# Side-chain swaps in a nanobody directed at an actinomycete antitoxin

The site on this Actinomycetes antitoxin posed a mixed chemical problem. Its helices, strands and loops presented nonpolar side chains close to acidic ones, and burying the former is generally favorable, whereas stripping water from the latter is costly. All structures and binding effects described here were computed, and none of the nanobodies was made or assayed.

Target sequence: MTTLPLAEARNNLSKIVDEVERTHDAVTITRNGRPSAVVISVDDYESMMETFALLDSPEEQASLARAKEEYERGDVVTGDEMAELMRERARRETET

Starting nanobody: EVQLVESGGGLVQAGGSLRLSCVASGIFIQFFLMAWYRQPPGNERDWVATILFDMTKYADSVKGRFTVSRDNAKNTLYLQMNSLEPEDTATYYCWDNLRNIWGQGTLVTVSS

Structure prediction before any mutation:
């Protein structure tokens, strides 16, 4: 994750947007050393909101937490959602 | 690097209270979905509570007894646990949803 002062973020905004879309990470923008804004991809925003909505479903909550834990350990199971998680992990590992 | 470090666990008698802390570094937690999970001995991790901005959700088993909150100035997530029961005995973990990062956990033991 990258943290940048507002002036630096302004000077690099196009690069920042491209980076968050490609890497699925976030850039925090500071003003006077305090976090003021964040840039994340629309896909990650939507995923975060969807996860929040699912967390009051106990069966799905356990499945989601297990799948994310397996992804981090490299025990990813094939499937549309799992393939997306694997692609995201690979993208993060190749970020420059 | 994002790191989450839990603390505040310990041994407490049934009916007692504890407050757990999760100090974050590498991110400012105010922007992201954060959650508490717990793993009872010999069992899977169970969801406990979630916070996203000012929105919170709780597992039915803890609703009304536990409160999740955060202090943005300290970059710290809290879990206030009241009216503790032996069934609340577990290792408690905080979780950053975006990066799927877990803390190392803090053990809570509730004796009857």
């Amino acid at each position: 994750m990258t943290t940048l002062p507002l002036a630096e973020a302004r000077n690099n905004l196009s690069k920042i947007v491209d980076e968050v879309e490609r890497t699925h990470d976030a850039v925090t923008i500071t003003r006077n050393g305090r976090p003021s804004a964040v840039v994340i991809s629309v896909d990650d925003y939507e995923s975060m909101m969807e996860t929040f909505a699912l967390l009051d479903s106990p069966e799905e909550q356990a499945s989601l937490a297990r799948a994310k834990e397996e992804y981090e350990r490299g025990d990813v199971v094939t499937g549309d959602e799992m393939a997306e998680l694997m692609r995201e992990r690979a993208r993060r590992e190749t970020e420059t | 690097e994002v790191q989450l470090v839990e603390s505040g666990g310990g041994l407490v008698q049934a009916g007692g209270s504890l407050r757990l802390s999760c100090v974050a570094s590498g991110i400012f937690i105010q922007f992201f979905l954060m959650a508490w999970y717990r793993q009872p001995p010999g069992n899977e991790r169970d969801w406990v509570a979630t916070i996203l901005f000012d929105m919170t959700k709780y597992a039915d088993s803890v609703k009304g007894r536990f409160t999740v909150s955060r202090d943005n100035a300290k970059n710290t997530l809290y879990l206030q646990m009241n009216s503790l029961e032996p069934e609340d005995t577990a290792t408690y973990y905080c979780w950053d949803n975006l990066r799927n990062i877990w803390g190392q956990g803090t053990l809570v033991t509730v004796s009857s």

Numbering ran sequentially along each chain, without an antibody scheme, and residues belong to the nanobody unless assigned to the target. Each variant was compared with the baseline, the best design up to that point.

## Variant 1

F32->L/L33->R/T50->R/K57->W came out far behind in the prediction, with no reliable pose. In CDR1, F32 had covered target A26 and V38, and L33 target M48, T51, F52 and L55. In CDR2, T50 had met target F52 and L55, and K57 had paired with target D56. Arginines probably suited this largely nonpolar surface poorly, although no swap was isolated.

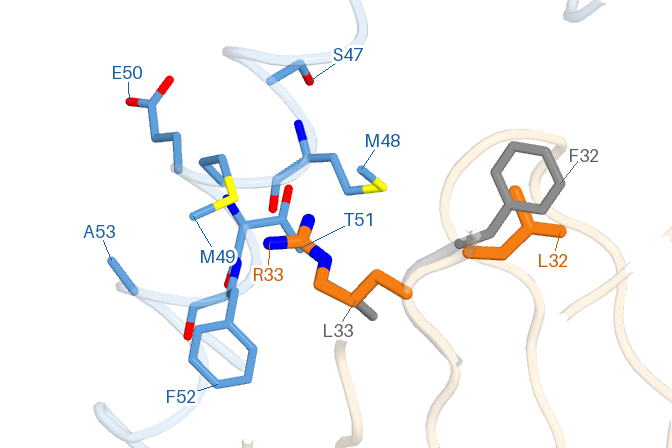
L33->R/F32->L overlaid on the baseline pose near target M48, T51 and F52, with old side chains gray, new ones orange and target residues blue. Only one of the repeated predictions is pictured each time, with dashes for its possible hydrogen bonds; a bond that most other predictions lack is treated as absent in the text.

## Variant 2

With L33->G, the modelled interface deteriorated sharply, and the nanobody could not be placed with confidence. Glycine removed the side chain resting on target M48, T51, F52 and L55, suggesting that leucine served as a hydrophobic anchor.

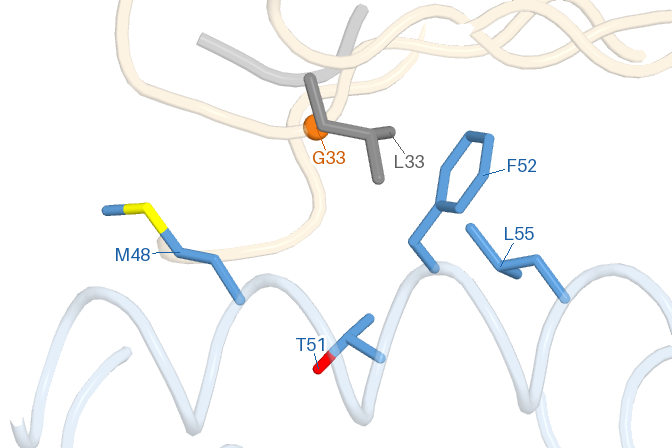
L33->G beside target M48, T51, F52 and L55.

## Variant 3

The CDR3 swaps N97->G/R99->G fell far behind in the prediction, leaving the pose uncertain. N97 had touched target T51 and hydrogen-bonded through its backbone to target K68, while R99 had formed a salt bridge with target D25. Lost side chains or a floppier loop could have been responsible.

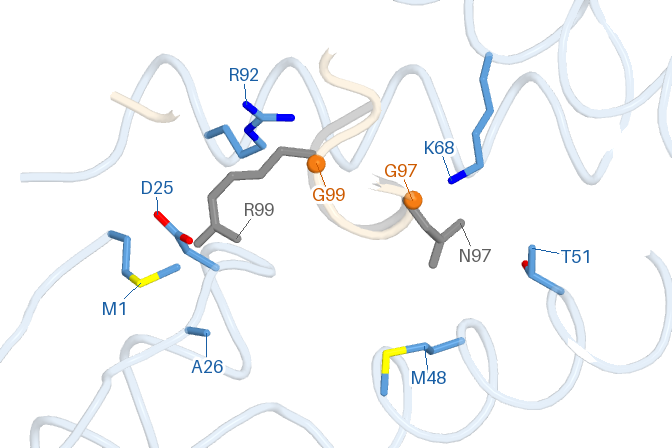
N97->G/R99->G overlaid on the baseline pose near target D25, T51 and K68.

## Variant 4

L33->Y made the modelled interface deteriorate greatly, and no dependable pose emerged. The rigid phenol ring was probably too large for the space leucine had filled among target M48, T51, F52 and L55.

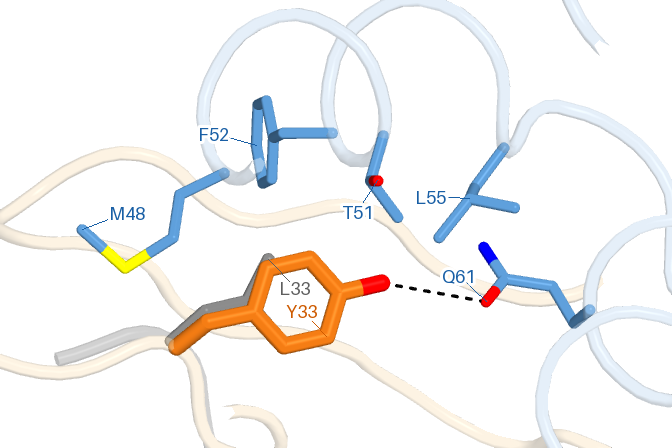
L33->Y among target M48, T51, F52 and L55.

## Variant 5

G26->N/L52->M left the prediction about level, so the baseline stayed. In CDR2, M52 met target M48, M49 and F52 as leucine had, consistent with their similar size and nonpolar character. CDR1 position 26 lost only a glancing contact with target M1.

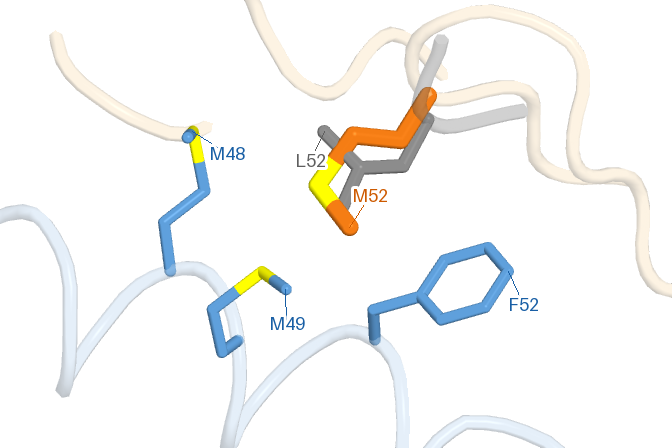
L52->M against target M48, M49 and F52.

## Variant 6

With F28->I/T50->G, the modelled interface improved, and both swaps entered the baseline. I28 in CDR1 retained the contacts with target T28 and P35, G50 largely withdrew from target F52 and L55, and F32 gained target I40. Smaller side chains may have let the nanobody settle differently, but the contacts gave no clear explanation.

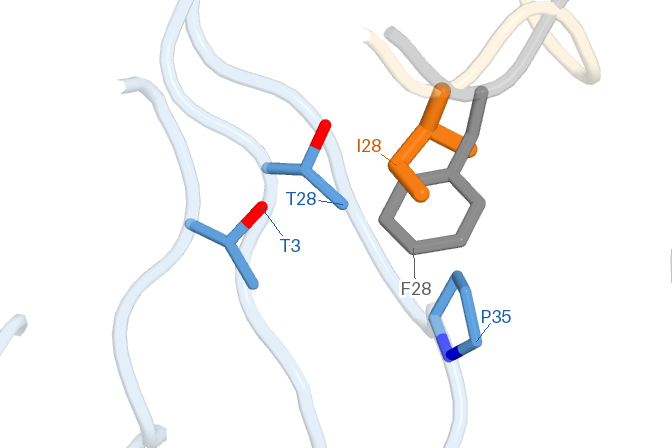
F28->I near target T3, T28 and P35.

## Variant 7

F31->L/F32->Y/K57->R/L98->T came out behind in the prediction. In CDR1, L31 lost target P35, and Y32 traded packing against target A26, V38 and I40 for a hydrogen bond to the target A26 backbone. T98 in CDR3 left target D44. R57 added a salt bridge to target D56, but the polar gains apparently did not repay the lost packing.

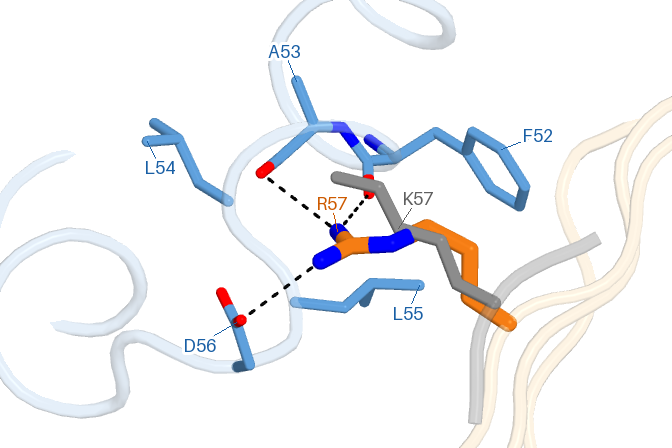
K57->R beside target F52, A53 and D56.

## Variant 8

L98->F came out ahead in the prediction and was carried forward. Leucine had rested only on target D44, whereas the ring also reached target D25, A26 and I40, plausibly filling unused space. In CDR2, F53 and M55 picked up target Y45 and M49, respectively.

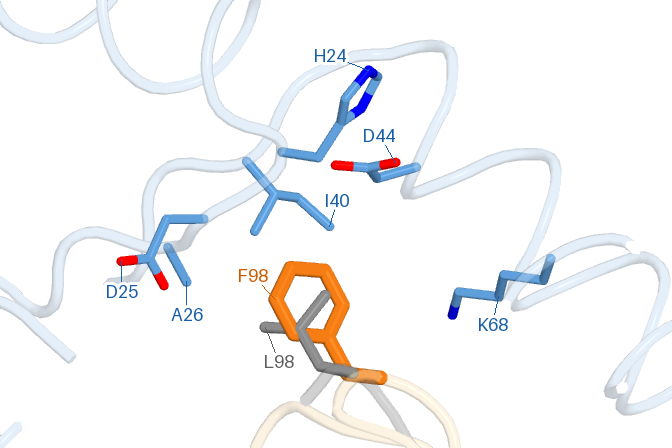
L98->F among target D25, A26, I40 and D44.

## Variant 9

After T56->W, the modelled interface was essentially unchanged, and the swap was not kept. Both side chains merely grazed target F52, so added bulk at this CDR2 position seemed to find little to cover.

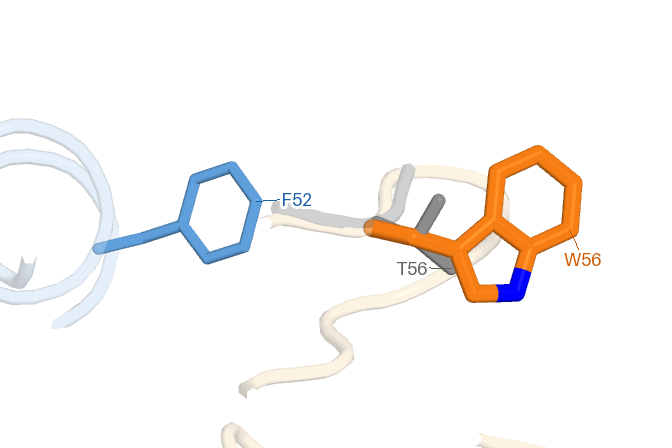
T56->W near target F52.

## Variant 10

The modelled interface of L33->D/G50->S deteriorated severely. D33 kept target M48 but lost target T51 and F52, and W95 in CDR3 also left target T51. Although S50 made closer contact with target F52, a carboxylate in nonpolar surroundings probably cost much more than that returned.

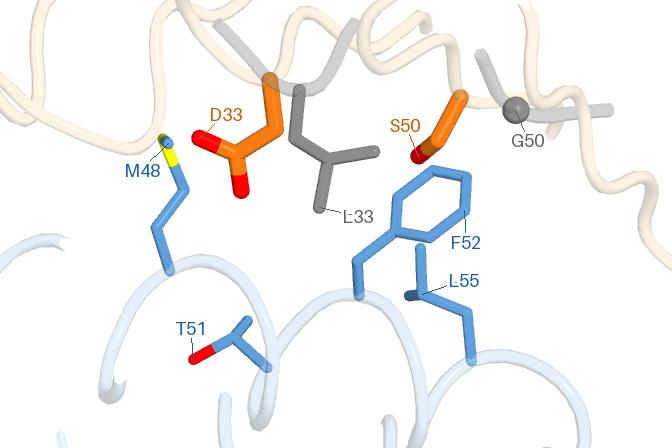
L33->D/G50->S beside target M48, T51, F52 and L55.

## Variant 11

I27->K/G50->K/L52->Y/F98->Y finished far behind in the prediction, without a trustworthy pose. I27 in CDR1 had touched target M1, positions 50 and 52 lay by target F52, and F98 had reached target A26 and I40. Every swap added charge or a hydroxyl near nonpolar partners, so any could have contributed.

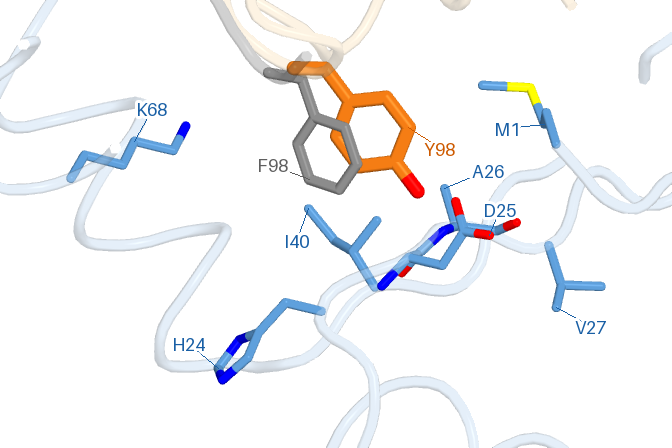
F98->Y overlaid on the baseline pose near target D25, A26 and I40.

## Variant 12

With N97->Y/F98->L, the modelled interface deteriorated. Y97 kept target T51, added target M48 and hydrogen-bonded to target S47, but L98 gave up target D25, A26 and I40. Given variant 8, losing the phenylalanine was the likelier cause.

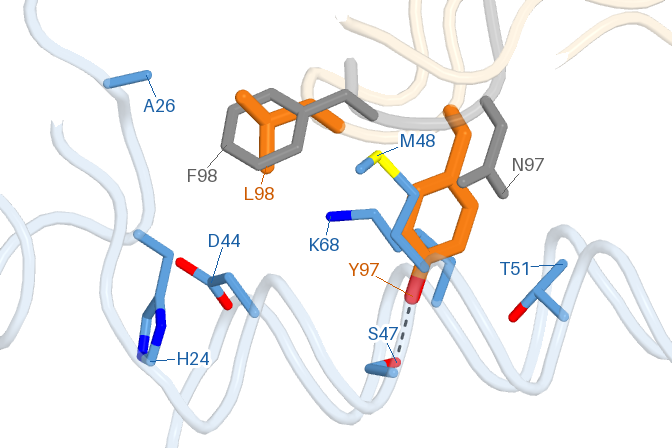
N97->Y/F98->L near target A26, D44, S47 and T51.

## Variant 13

N97->Q roughly tied with the baseline in the prediction and was set aside. The longer amide kept target T51 and also reached target M48, an extra contact that brought no evident benefit.

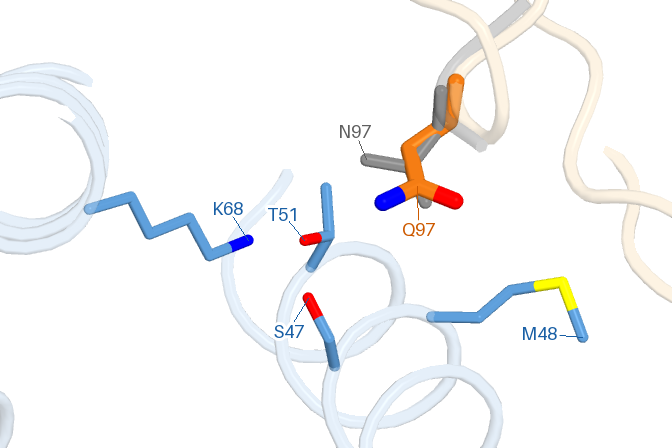
N97->Q beside target M48 and T51.

## Variant 14

L52->Y/N97->Q fell behind in the prediction. Since N97->Q alone had been neutral, tyrosine was the probable cause. It still met target M48, M49 and F52, but F53 and M55 lost target Y45 and M49, suggesting that the ring displaced its CDR2 neighbors.

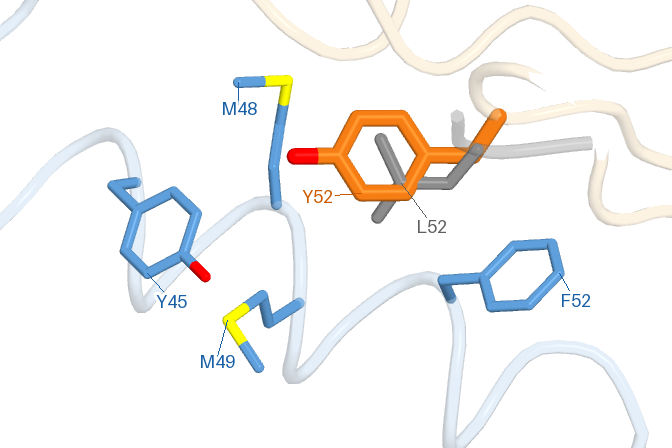
L52->Y against target Y45, M48, M49 and F52.

## Variant 15

F32->W/G50->F/K57->M/N97->E caused the modelled interface to deteriorate steeply, with no convincing placement. Larger rings may have crowded target A26 and V38 at position 32, and target F52 at position 50. Methionine could not reproduce lysine's hydrogen bonds to the backbone of target F52 and A53, and E97 introduced charge where asparagine had met target T51. These effects could not be separated.

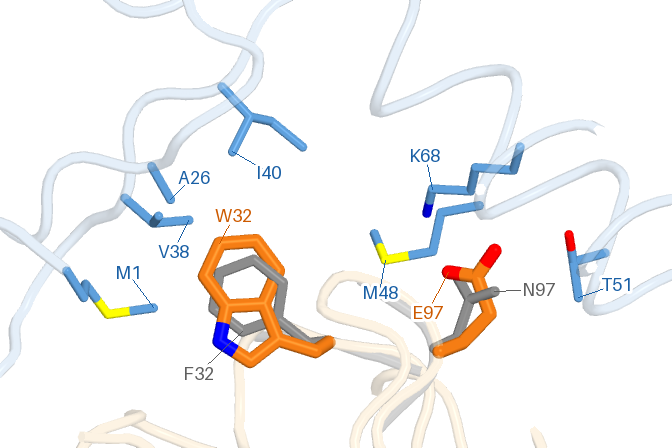
F32->W/N97->E overlaid on the baseline pose near target A26, V38, M48 and T51.

## Variant 16

F98->L/R99->G ended up behind in the prediction. L98 retained only target D44, while G99 lost both target M1 and the salt bridge to target D25. The result agreed with the earlier preference for F98 but left arginine's share unresolved.

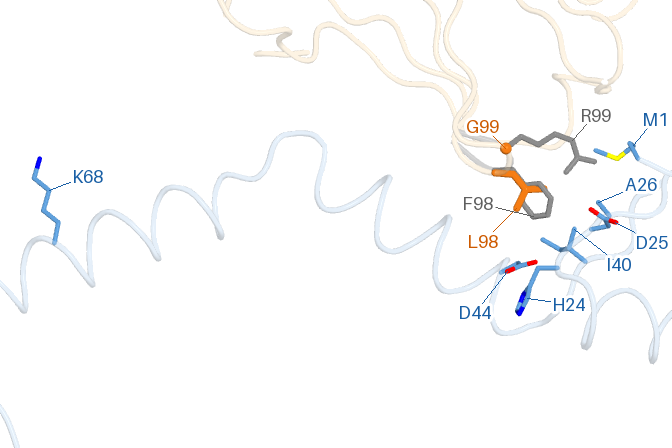
F98->L/R99->G near target M1, D25, I40 and D44.

## Variant 17

With L33->A, the modelled interface deteriorated. Alanine still touched target M48 and F52 but not T51, and CDR2 lost target Y45 and M49. The setback was milder than glycine's on the starting design, perhaps because a methyl group preserved some packing.

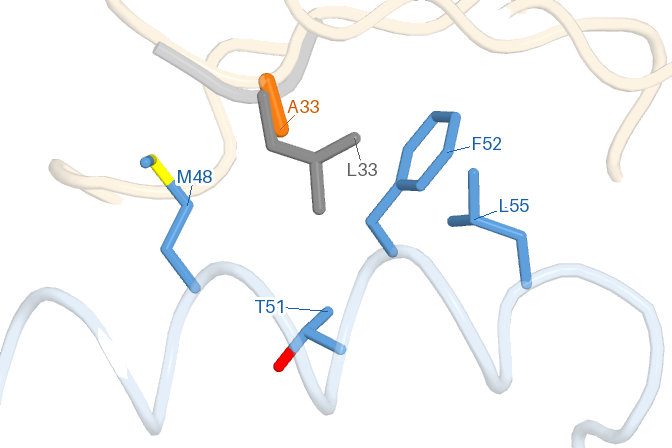
L33->A beside target M48, T51 and F52.

## Variant 18

L33->D came out far behind in the prediction. Aspartate held only target M48, W95 lost target T51, and framework W47 lost target D56. Because the smaller alanine had done less harm, charge probably added a penalty beyond the missing nonpolar bulk.

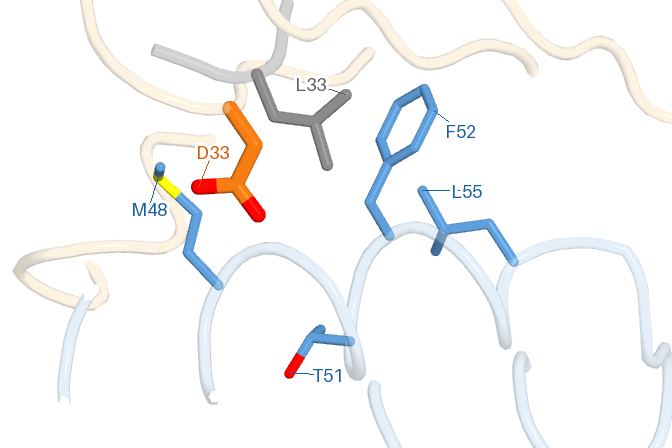
L33->D beside target M48, T51 and F52.

## Variant 19

With I27->S/I28->Y/I51->L/R99->Y, the modelled interface improved, and the variant became the baseline. Y28 spanned target M1, T28 and P35, where isoleucine had by then met only target P35. Y99 replaced the salt bridge to target D25 with a hydrogen bond. S27 still touched target M1, and L51 in CDR2 still only brushed target F52. Elsewhere, F31 gained target P35 and K57 gained target D56. Broader packing plausibly helped, though no single swap could be credited.

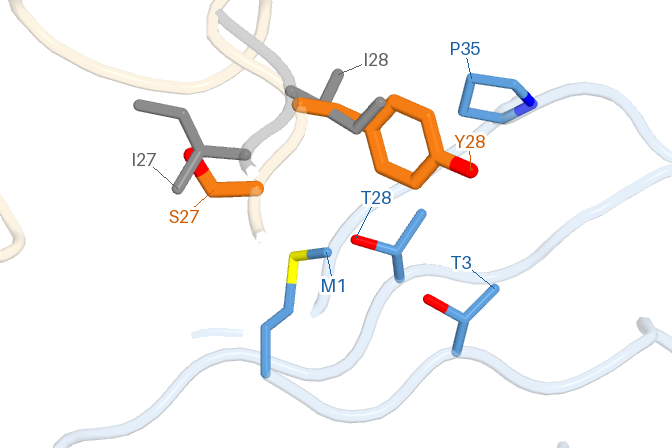
I27->S/I28->Y near target M1, T28 and P35.

## The resulting design and the target's preferences

Variant 19 was the best overall, far ahead of the start in the prediction and with a confidently modelled interface. It carried I27->S/F28->Y/T50->G/I51->L/L98->F/R99->Y.

Final nanobody: EVQLVESGGGLVQAGGSLRLSCVASGSYIQFFLMAWYRQPPGNERDWVAGLLFDMTKYADSVKGRFTVSRDNAKNTLYLQMNSLEPEDTATYYCWDNFYNIWGQGTLVTVSS

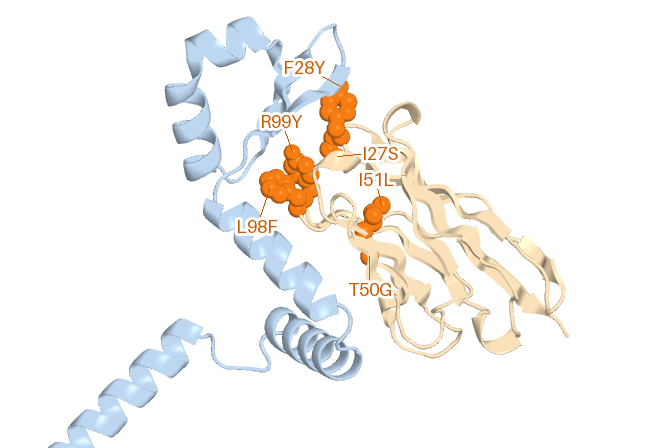
The final complex, with the target pale blue, the nanobody pale orange and side chains differing from the start as orange spheres.

The predictions favored medium-sized nonpolar side chains against the helical patch around target M48 and F52: leucine at position 33, and leucine or methionine at 52. They preferred phenylalanine to leucine at 98, where the ring reached target A26 and I40. Evidence from combined swaps, which was less decisive, supported glycine at 50 and aromatic rings at 28, 31 and 32, facing the target's strands. The best design also placed hydrogen-bond donors by the acids, with K57 meeting target D56 and nearby backbone, and Y99 meeting target D25.

The predictions disfavored a small, charged or aromatic replacement at 33 and, probably, tyrosine at 52. Every variant with a large residue at 50 also fared badly, though always alongside other swaps. Tryptophan at 56 and glutamine at 97 offered no predicted gain, so added bulk appeared useful only where it matched the target's shape and polarity.